# Fitting a nanobody to an acidic, partly hydrophobic site

A surface that mixes carboxylates with hydrophobic side chains poses a chemical problem: a binder must cover the greasy parts without stranding charges away from water. Such a site lies on the helices and strands of this target, a large polyvalent protein-associated domain-containing protein from Eubacteriales (possibly one domain of it). All structures and outcomes here are model predictions, untested by experiment.

Target: MEGMFLPVLSHFQNENIWIASDGKLRYQVSPVTVEKEDGTKEELLIGETWEGPWSREFSEIEAVEEFPMTDDGIEELRAWLILESMDINARPDKSLEENMARREAAIQARKDAENKEEEGN

Starting nanobody: DVQLVESGGGLVQAGGSLGLSCAASGTISKNYAMGWYRQAPGKQREMVATSITGAPPIYADSAKGRFTISRDNAKNTVYLQMNSLKPEDTAVYYCNYMAKDSPRRLERYWGQGTQVTVSS

Modelled complex:
């Protein structure tokens, strides 16, 4: 399999996440369980992408997508990541100064979101 | 919106060949993934081959060396040439289209499926 690497289905069925990169692309794949309106549960894979060089917590998440937790869902997710990688890797390189500013903006955005959630409770 | 029109399929003897095609129409994105998945009775659906704009195609291990996916960009059509067919290739084959339709939205469409039956 020559495309974007992803672990096998059992990795996610065991509730493990996957974090990796492809050039400027960074991505995370997370298993989740959601309850449908009819009371049944559905297991999904959540893919998240962003432009490096920082880890998820210091970055603005650019795309979020859901896929079924199945072998074919992993292949759909892989194809999506390839499309994302093409988009993100086509961007010009950023300077360290630009990337430090992006990092600080992401940290502040998460603090602002966390404070609003606490105030709403 | 995207519509998929599949053609091909049918009954073929083991060792034979068969070609599938799938044409996408409507609002087609500049970059997209388009290919084939299959599902045999009592089994989970699995990827067979996927063509991605500007990237090499992806093949399942079971398809490598026997199946070839190709794309006609002018017609937004993908083709799956299946050679050296085996009874275990018997399945319903589904065309899949996937593209980014907006900054944060993945657009997905599936064909109705076409039956491929390989007899020994």

Numbering is sequential along each chain and follows no antibody scheme. Every change was made in the binder, and each variant was built on and compared with the running best.

## K100E and R108M

In CDR3, Lys100 formed salt bridges with target Glu84 and Asp87, while Arg108 hydrogen-bonded to the backbone of target Glu66 and lay against Phe67. Replacing both was predicted to be severely damaging. The binder shifted pose, leaving Glu100 without a steady partner and Met108 against target Met86. Removing positive charge and adding negative charge probably suited this acidic surface poorly.

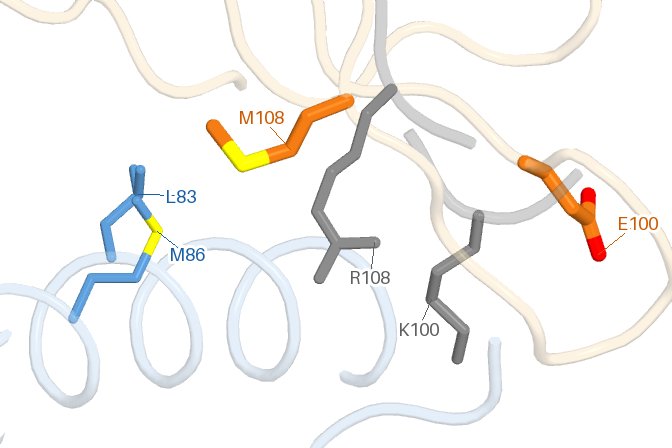
R108M and K100E near target Leu83 and Met86, with the old binder laid onto the new pose (old side chains gray, new orange, target blue). Only one of the repeated predictions is pictured each time, with dashes for its possible hydrogen bonds; only those that persist from model to model count as bonds in the text.

## T50F and T53F

In CDR2, Thr50 had no steady contact and Thr53 grazed target Met86. Phenylalanines here were predicted to be tolerated, and the starting design stayed. The rings only brushed target Glu76 and Met86, apparently burying little.

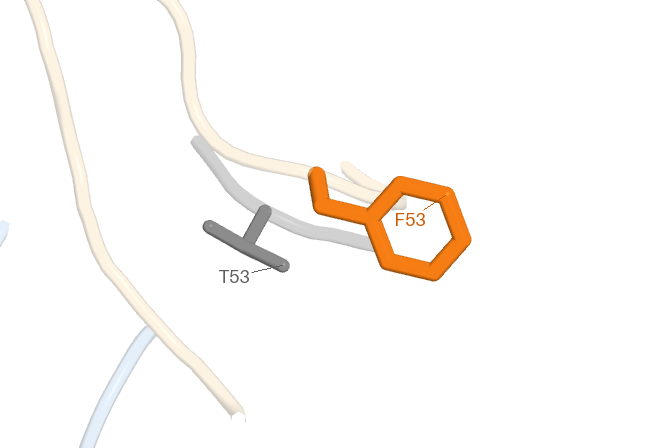
T53F, with no target residue close enough to draw.

## I58A and K100Q

CDR2 Ile58 lightly touched target Met1, Arg78 and Ile82, and Lys100 held its salt bridges. The predicted effect was severely damaging. The binder could not be placed reliably, perhaps because glutamine gave up charge pairing while alanine removed hydrophobic surface.

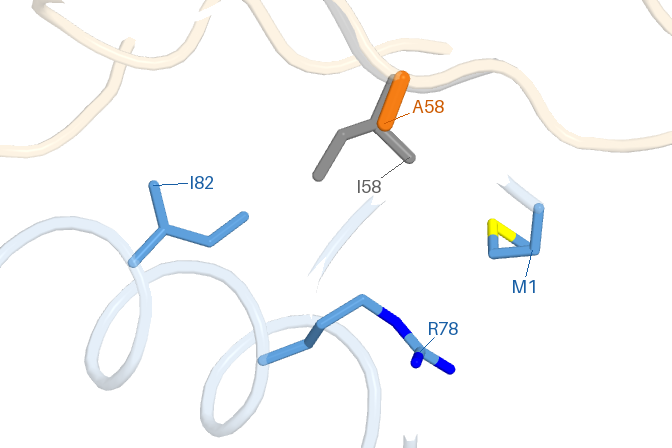
I58A near target Met1, Arg78 and Ile82, with the variant laid onto the earlier pose.

## S29A and P57K

Neither Ser29 in CDR1 nor Pro57 in CDR2 had a steady target contact. The pair was predicted to be advantageous and entered the running best. The new residues made no lasting contact either, although binder Arg108 gained a salt bridge with target Glu65. Any benefit was presumably indirect.

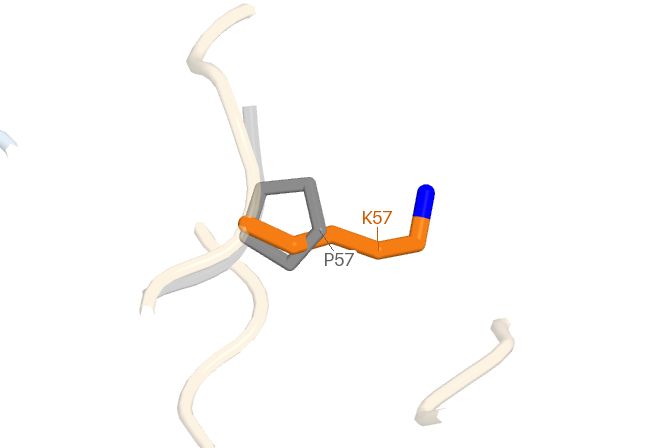
P57K, with no target residue close enough to draw.

## P56F and R108I

CDR2 Pro56 lacked a steady partner, whereas Arg108 engaged target Glu65, Glu66 and Phe67. This variant was predicted to be damaging. Phe56 merely skimmed target Ile82, and Ile108 skimmed Glu76, probably poor compensation for arginine's polar bonds.

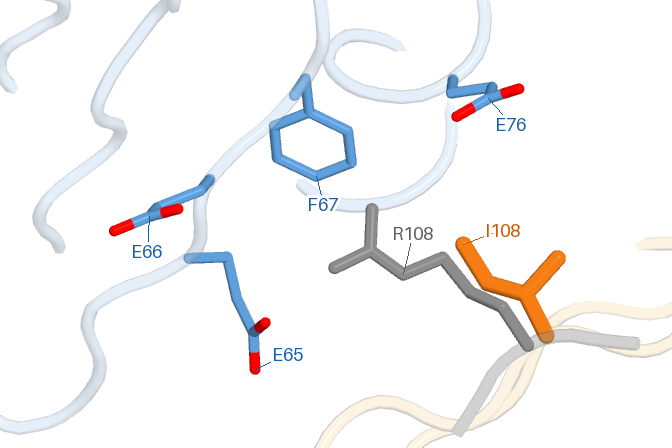
R108I with target Glu65, Glu66, Phe67 and Glu76.

## G54T and Y59R

In CDR2, Gly54 made no steady contact and Tyr59 brushed target Glu2. These changes were predicted to be tolerated but were not kept. Thr54 just reached target Met86 and Arg59 found no partner, suggesting that both sat at the margins.

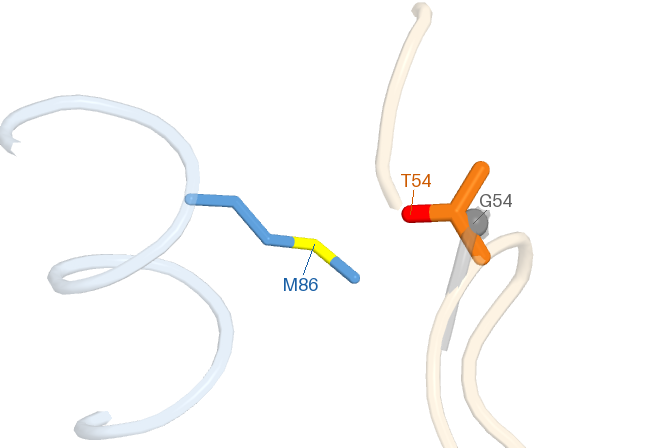
G54T beside target Met86.

## I52V, K57P and K100I

CDR2 Ile52 rested on target Ala79, Ile82 and Leu83, Lys57 had no steady contact, and Lys100 paired with target Glu84 and Asp87. Together, the changes were predicted to be advantageous, giving a new running best with Pro57 restored.

Val52 kept the same neighbours, Ile100 settled against target Leu83 and Glu84, and binder Thr53 closed onto target Met86. Position 100 therefore did not require a positive charge. Isoleucine may have replaced charge pairing with hydrophobic contact, which glutamate and glutamine supply poorly, though no variant isolated its contribution.

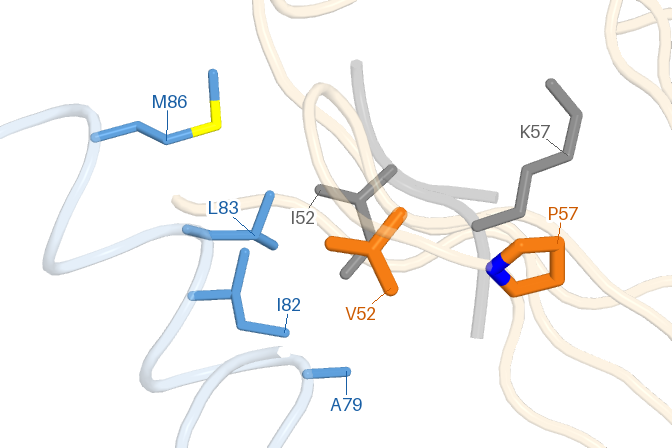
I52V and K57P, with target Ala79, Ile82, Leu83 and Met86.

## P103E and E107R

Pro103 and Glu107, both in CDR3, had no steady target partners. Changing them was predicted to be advantageous, and both changes were carried forward. The new residues also lacked partners, so the contacts did not explain the gain.

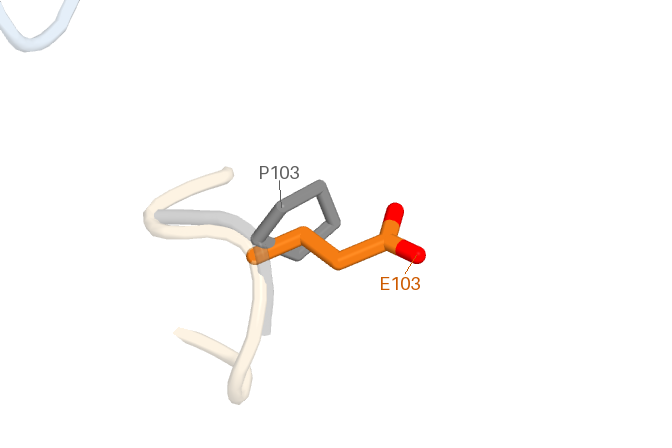
P103E, with no target residue close enough to draw.

## M98I and R104H

In CDR3, Met98 lay against target Glu76 and Ala79. Arg104 now formed salt bridges with target Glu62, Glu84 and Asp87, despite the like charge of nearby target Arg91. The variant was predicted to be severely damaging, and no dependable pose emerged. Histidine, shorter and mostly neutral, probably could not serve that acidic cluster, and branching at 98 may also have hurt.

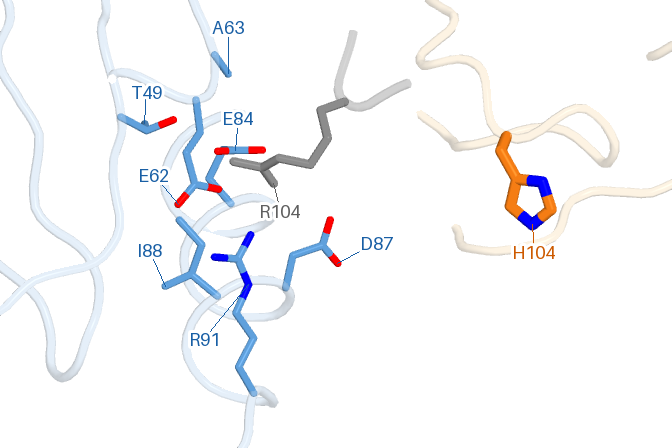
R104H near target Glu62, Glu84, Asp87 and Arg91, with the variant laid onto the earlier pose.

## R104Y and L106H

Arg104 bridged the acidic cluster, while CDR3 Leu106 nestled against target Glu65, Phe67 and Trp80, its backbone hydrogen-bonded to Glu65. Predictions rated these replacements severely damaging. The binder's placement became uncertain, plausibly because tyrosine lacked the charge and histidine brought polarity to an aromatic patch.

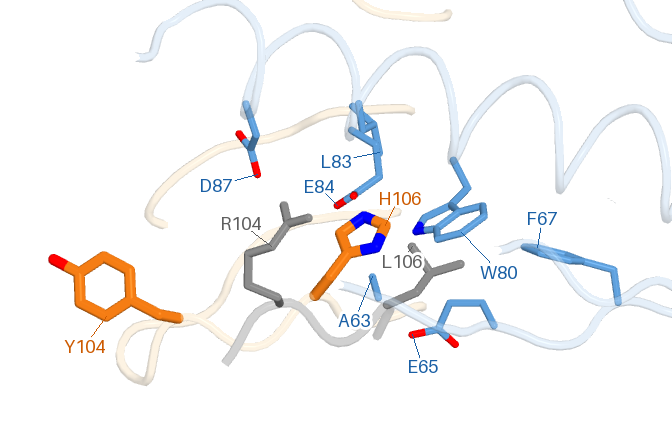
R104Y and L106H near target Glu65, Phe67, Trp80, Glu84 and Asp87, with the variant laid onto the earlier pose.

## L106M and R108S

Leu106 occupied the aromatic patch, and Arg108 by now paired with target Glu76. The combination was predicted to be damaging. Met106 preserved leucine's contacts, but Ser108 held none, making the lost salt bridge a likely contributor.

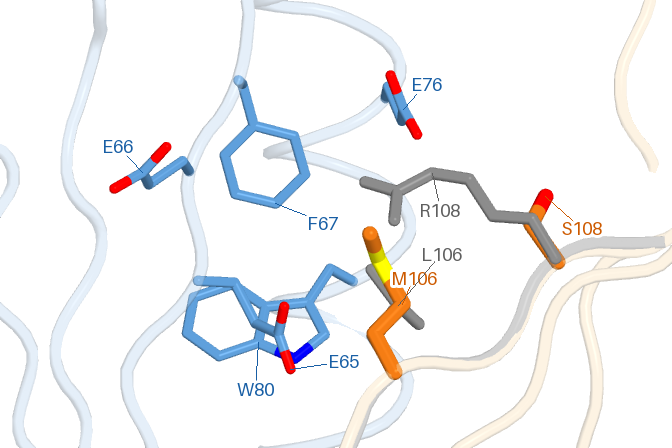
L106M and R108S with target Glu65, Glu66, Phe67, Glu76 and Trp80.

## A55W and L106Y

CDR2 Ala55 sat against target Ile82, and Leu106 against target Glu65, Phe67 and Trp80. Enlarging both was predicted to be severely damaging. No trustworthy pose remained, and either ring may have been too bulky.

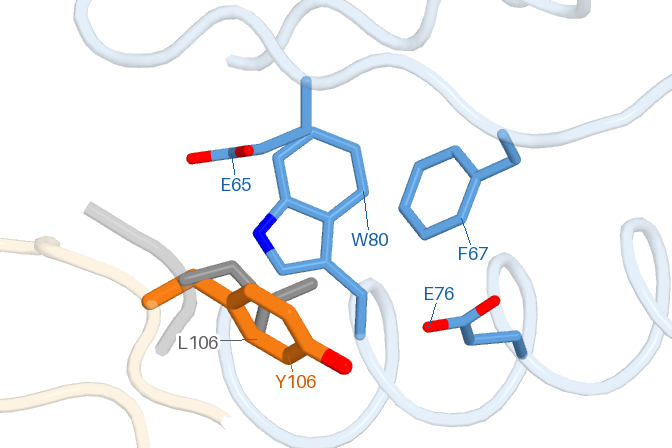
L106Y near target Glu65, Phe67, Glu76 and Trp80, with the variant laid onto the earlier pose.

## R104L and R105L

Arg104 paired with the acidic cluster, and its neighbour Arg105 with target Glu65. For the leucine pair, the prediction was severely damaging. The complex had no well-defined arrangement, consistent with carboxylates losing their counter-charges.

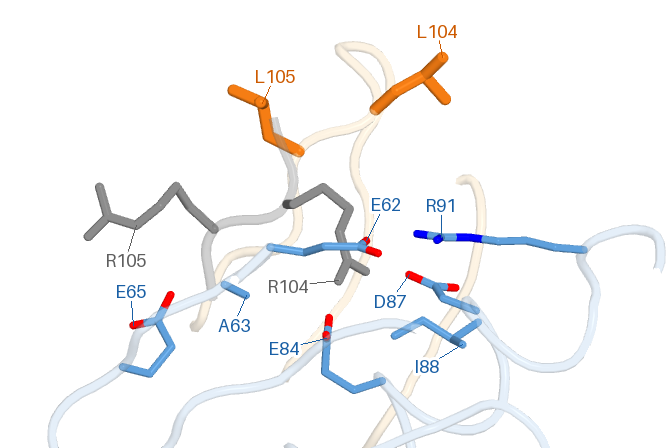
R104L and R105L near target Glu62, Glu65, Glu84 and Asp87, with the variant laid onto the earlier pose.

## Y32W and L106D

CDR1 Tyr32 grazed target Leu83, and Leu106 covered the aromatic patch. These changes were predicted to be severely damaging. Trp32 still only grazed Leu83. Asp106 lost the backbone hydrogen bond and the contacts with target Phe67 and Trp80, and sat beside Glu65, where repulsion was likely.

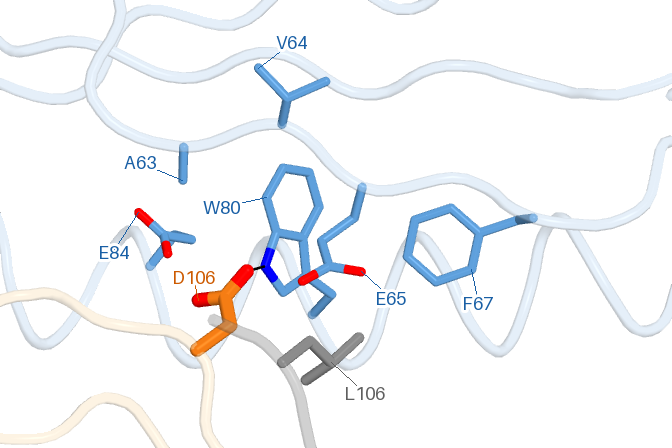
L106D with target Glu65, Phe67, Trp80 and Glu84.

## Y32H and R104W

Tyr32 lay at the edge of target Leu83, and Arg104 faced the acidic cluster. The predicted result was damaging. His32 kept the light touch, while Trp104 only brushed target Ala63, Glu65 and Asp87. A pose survived, but the ring apparently could not make up for the salt bridges.

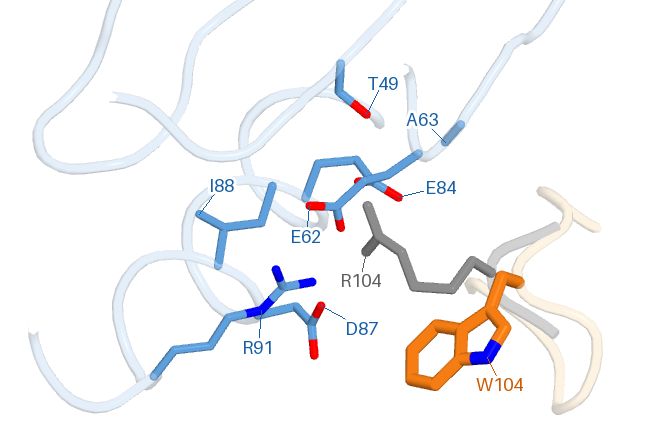
R104W with target Glu62, Ala63, Glu84, Asp87 and Arg91.

## N31K and L106I

CDR1 Asn31 rested on target Met86, and Leu106 on the aromatic patch. This pair was predicted to be damaging. Ile106 retained leucine's contacts, but Lys31 only skimmed target Leu83, Met86 and Asp87. Binder Val52 and Thr53 lost contact with target Ala79 and Met86, respectively, so a looser grip on the helix may have been responsible.

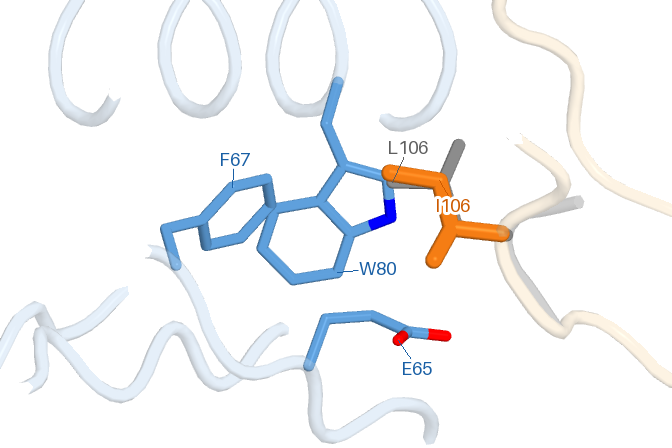
L106I with target Glu65, Phe67 and Trp80.

## What this target wants from a binder

The overall best design carried S29A, I52V, K100I, P103E and E107R. It was predicted to be strongly advantageous over the start, with a confidently modelled interface.

Final nanobody: DVQLVESGGGLVQAGGSLGLSCAASGTIAKNYAMGWYRQAPGKQREMVATSVTGAPPIYADSAKGRFTISRDNAKNTVYLQMNSLKPEDTAVYYCNYMAIDSERRLRRYWGQGTQVTVSS

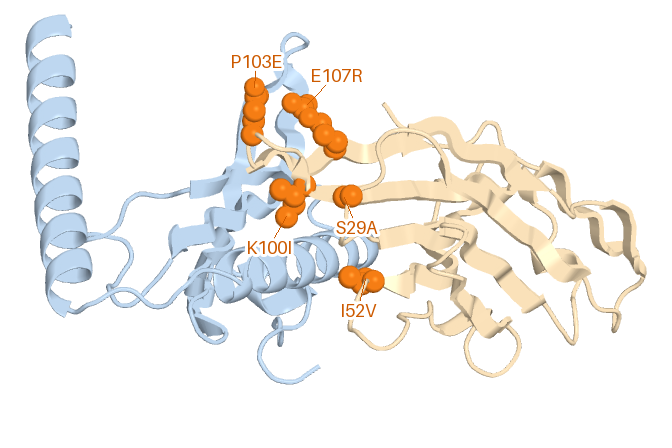
The final complex, with the target pale blue, the binder pale orange and side chains differing from the start as orange spheres.

The predictions favor arginines in CDR3 facing the target's carboxylates: Arg104 toward Glu62, Glu84 and Asp87, Arg105 toward Glu65, and Arg108 toward Glu76. They also favor moderately sized hydrophobic side chains, with binder Val52, Met98 and Ile100 along the target helix bearing Ala79, Trp80, Ile82 and Leu83. Binder Leu106 suits target Phe67 and Trp80 while its backbone bonds to Glu65. Around this core, binder Asn31 and Thr53 meet target Met86, a small Ala55 meets Ile82, and framework Met47 contacts Asp72 and Glu75.

Because changes came in groups, individual effects remain inferences. With that limit, the predictions argue against removing those arginines, placing acids at 100 or 106, or putting rings at 104 or 106.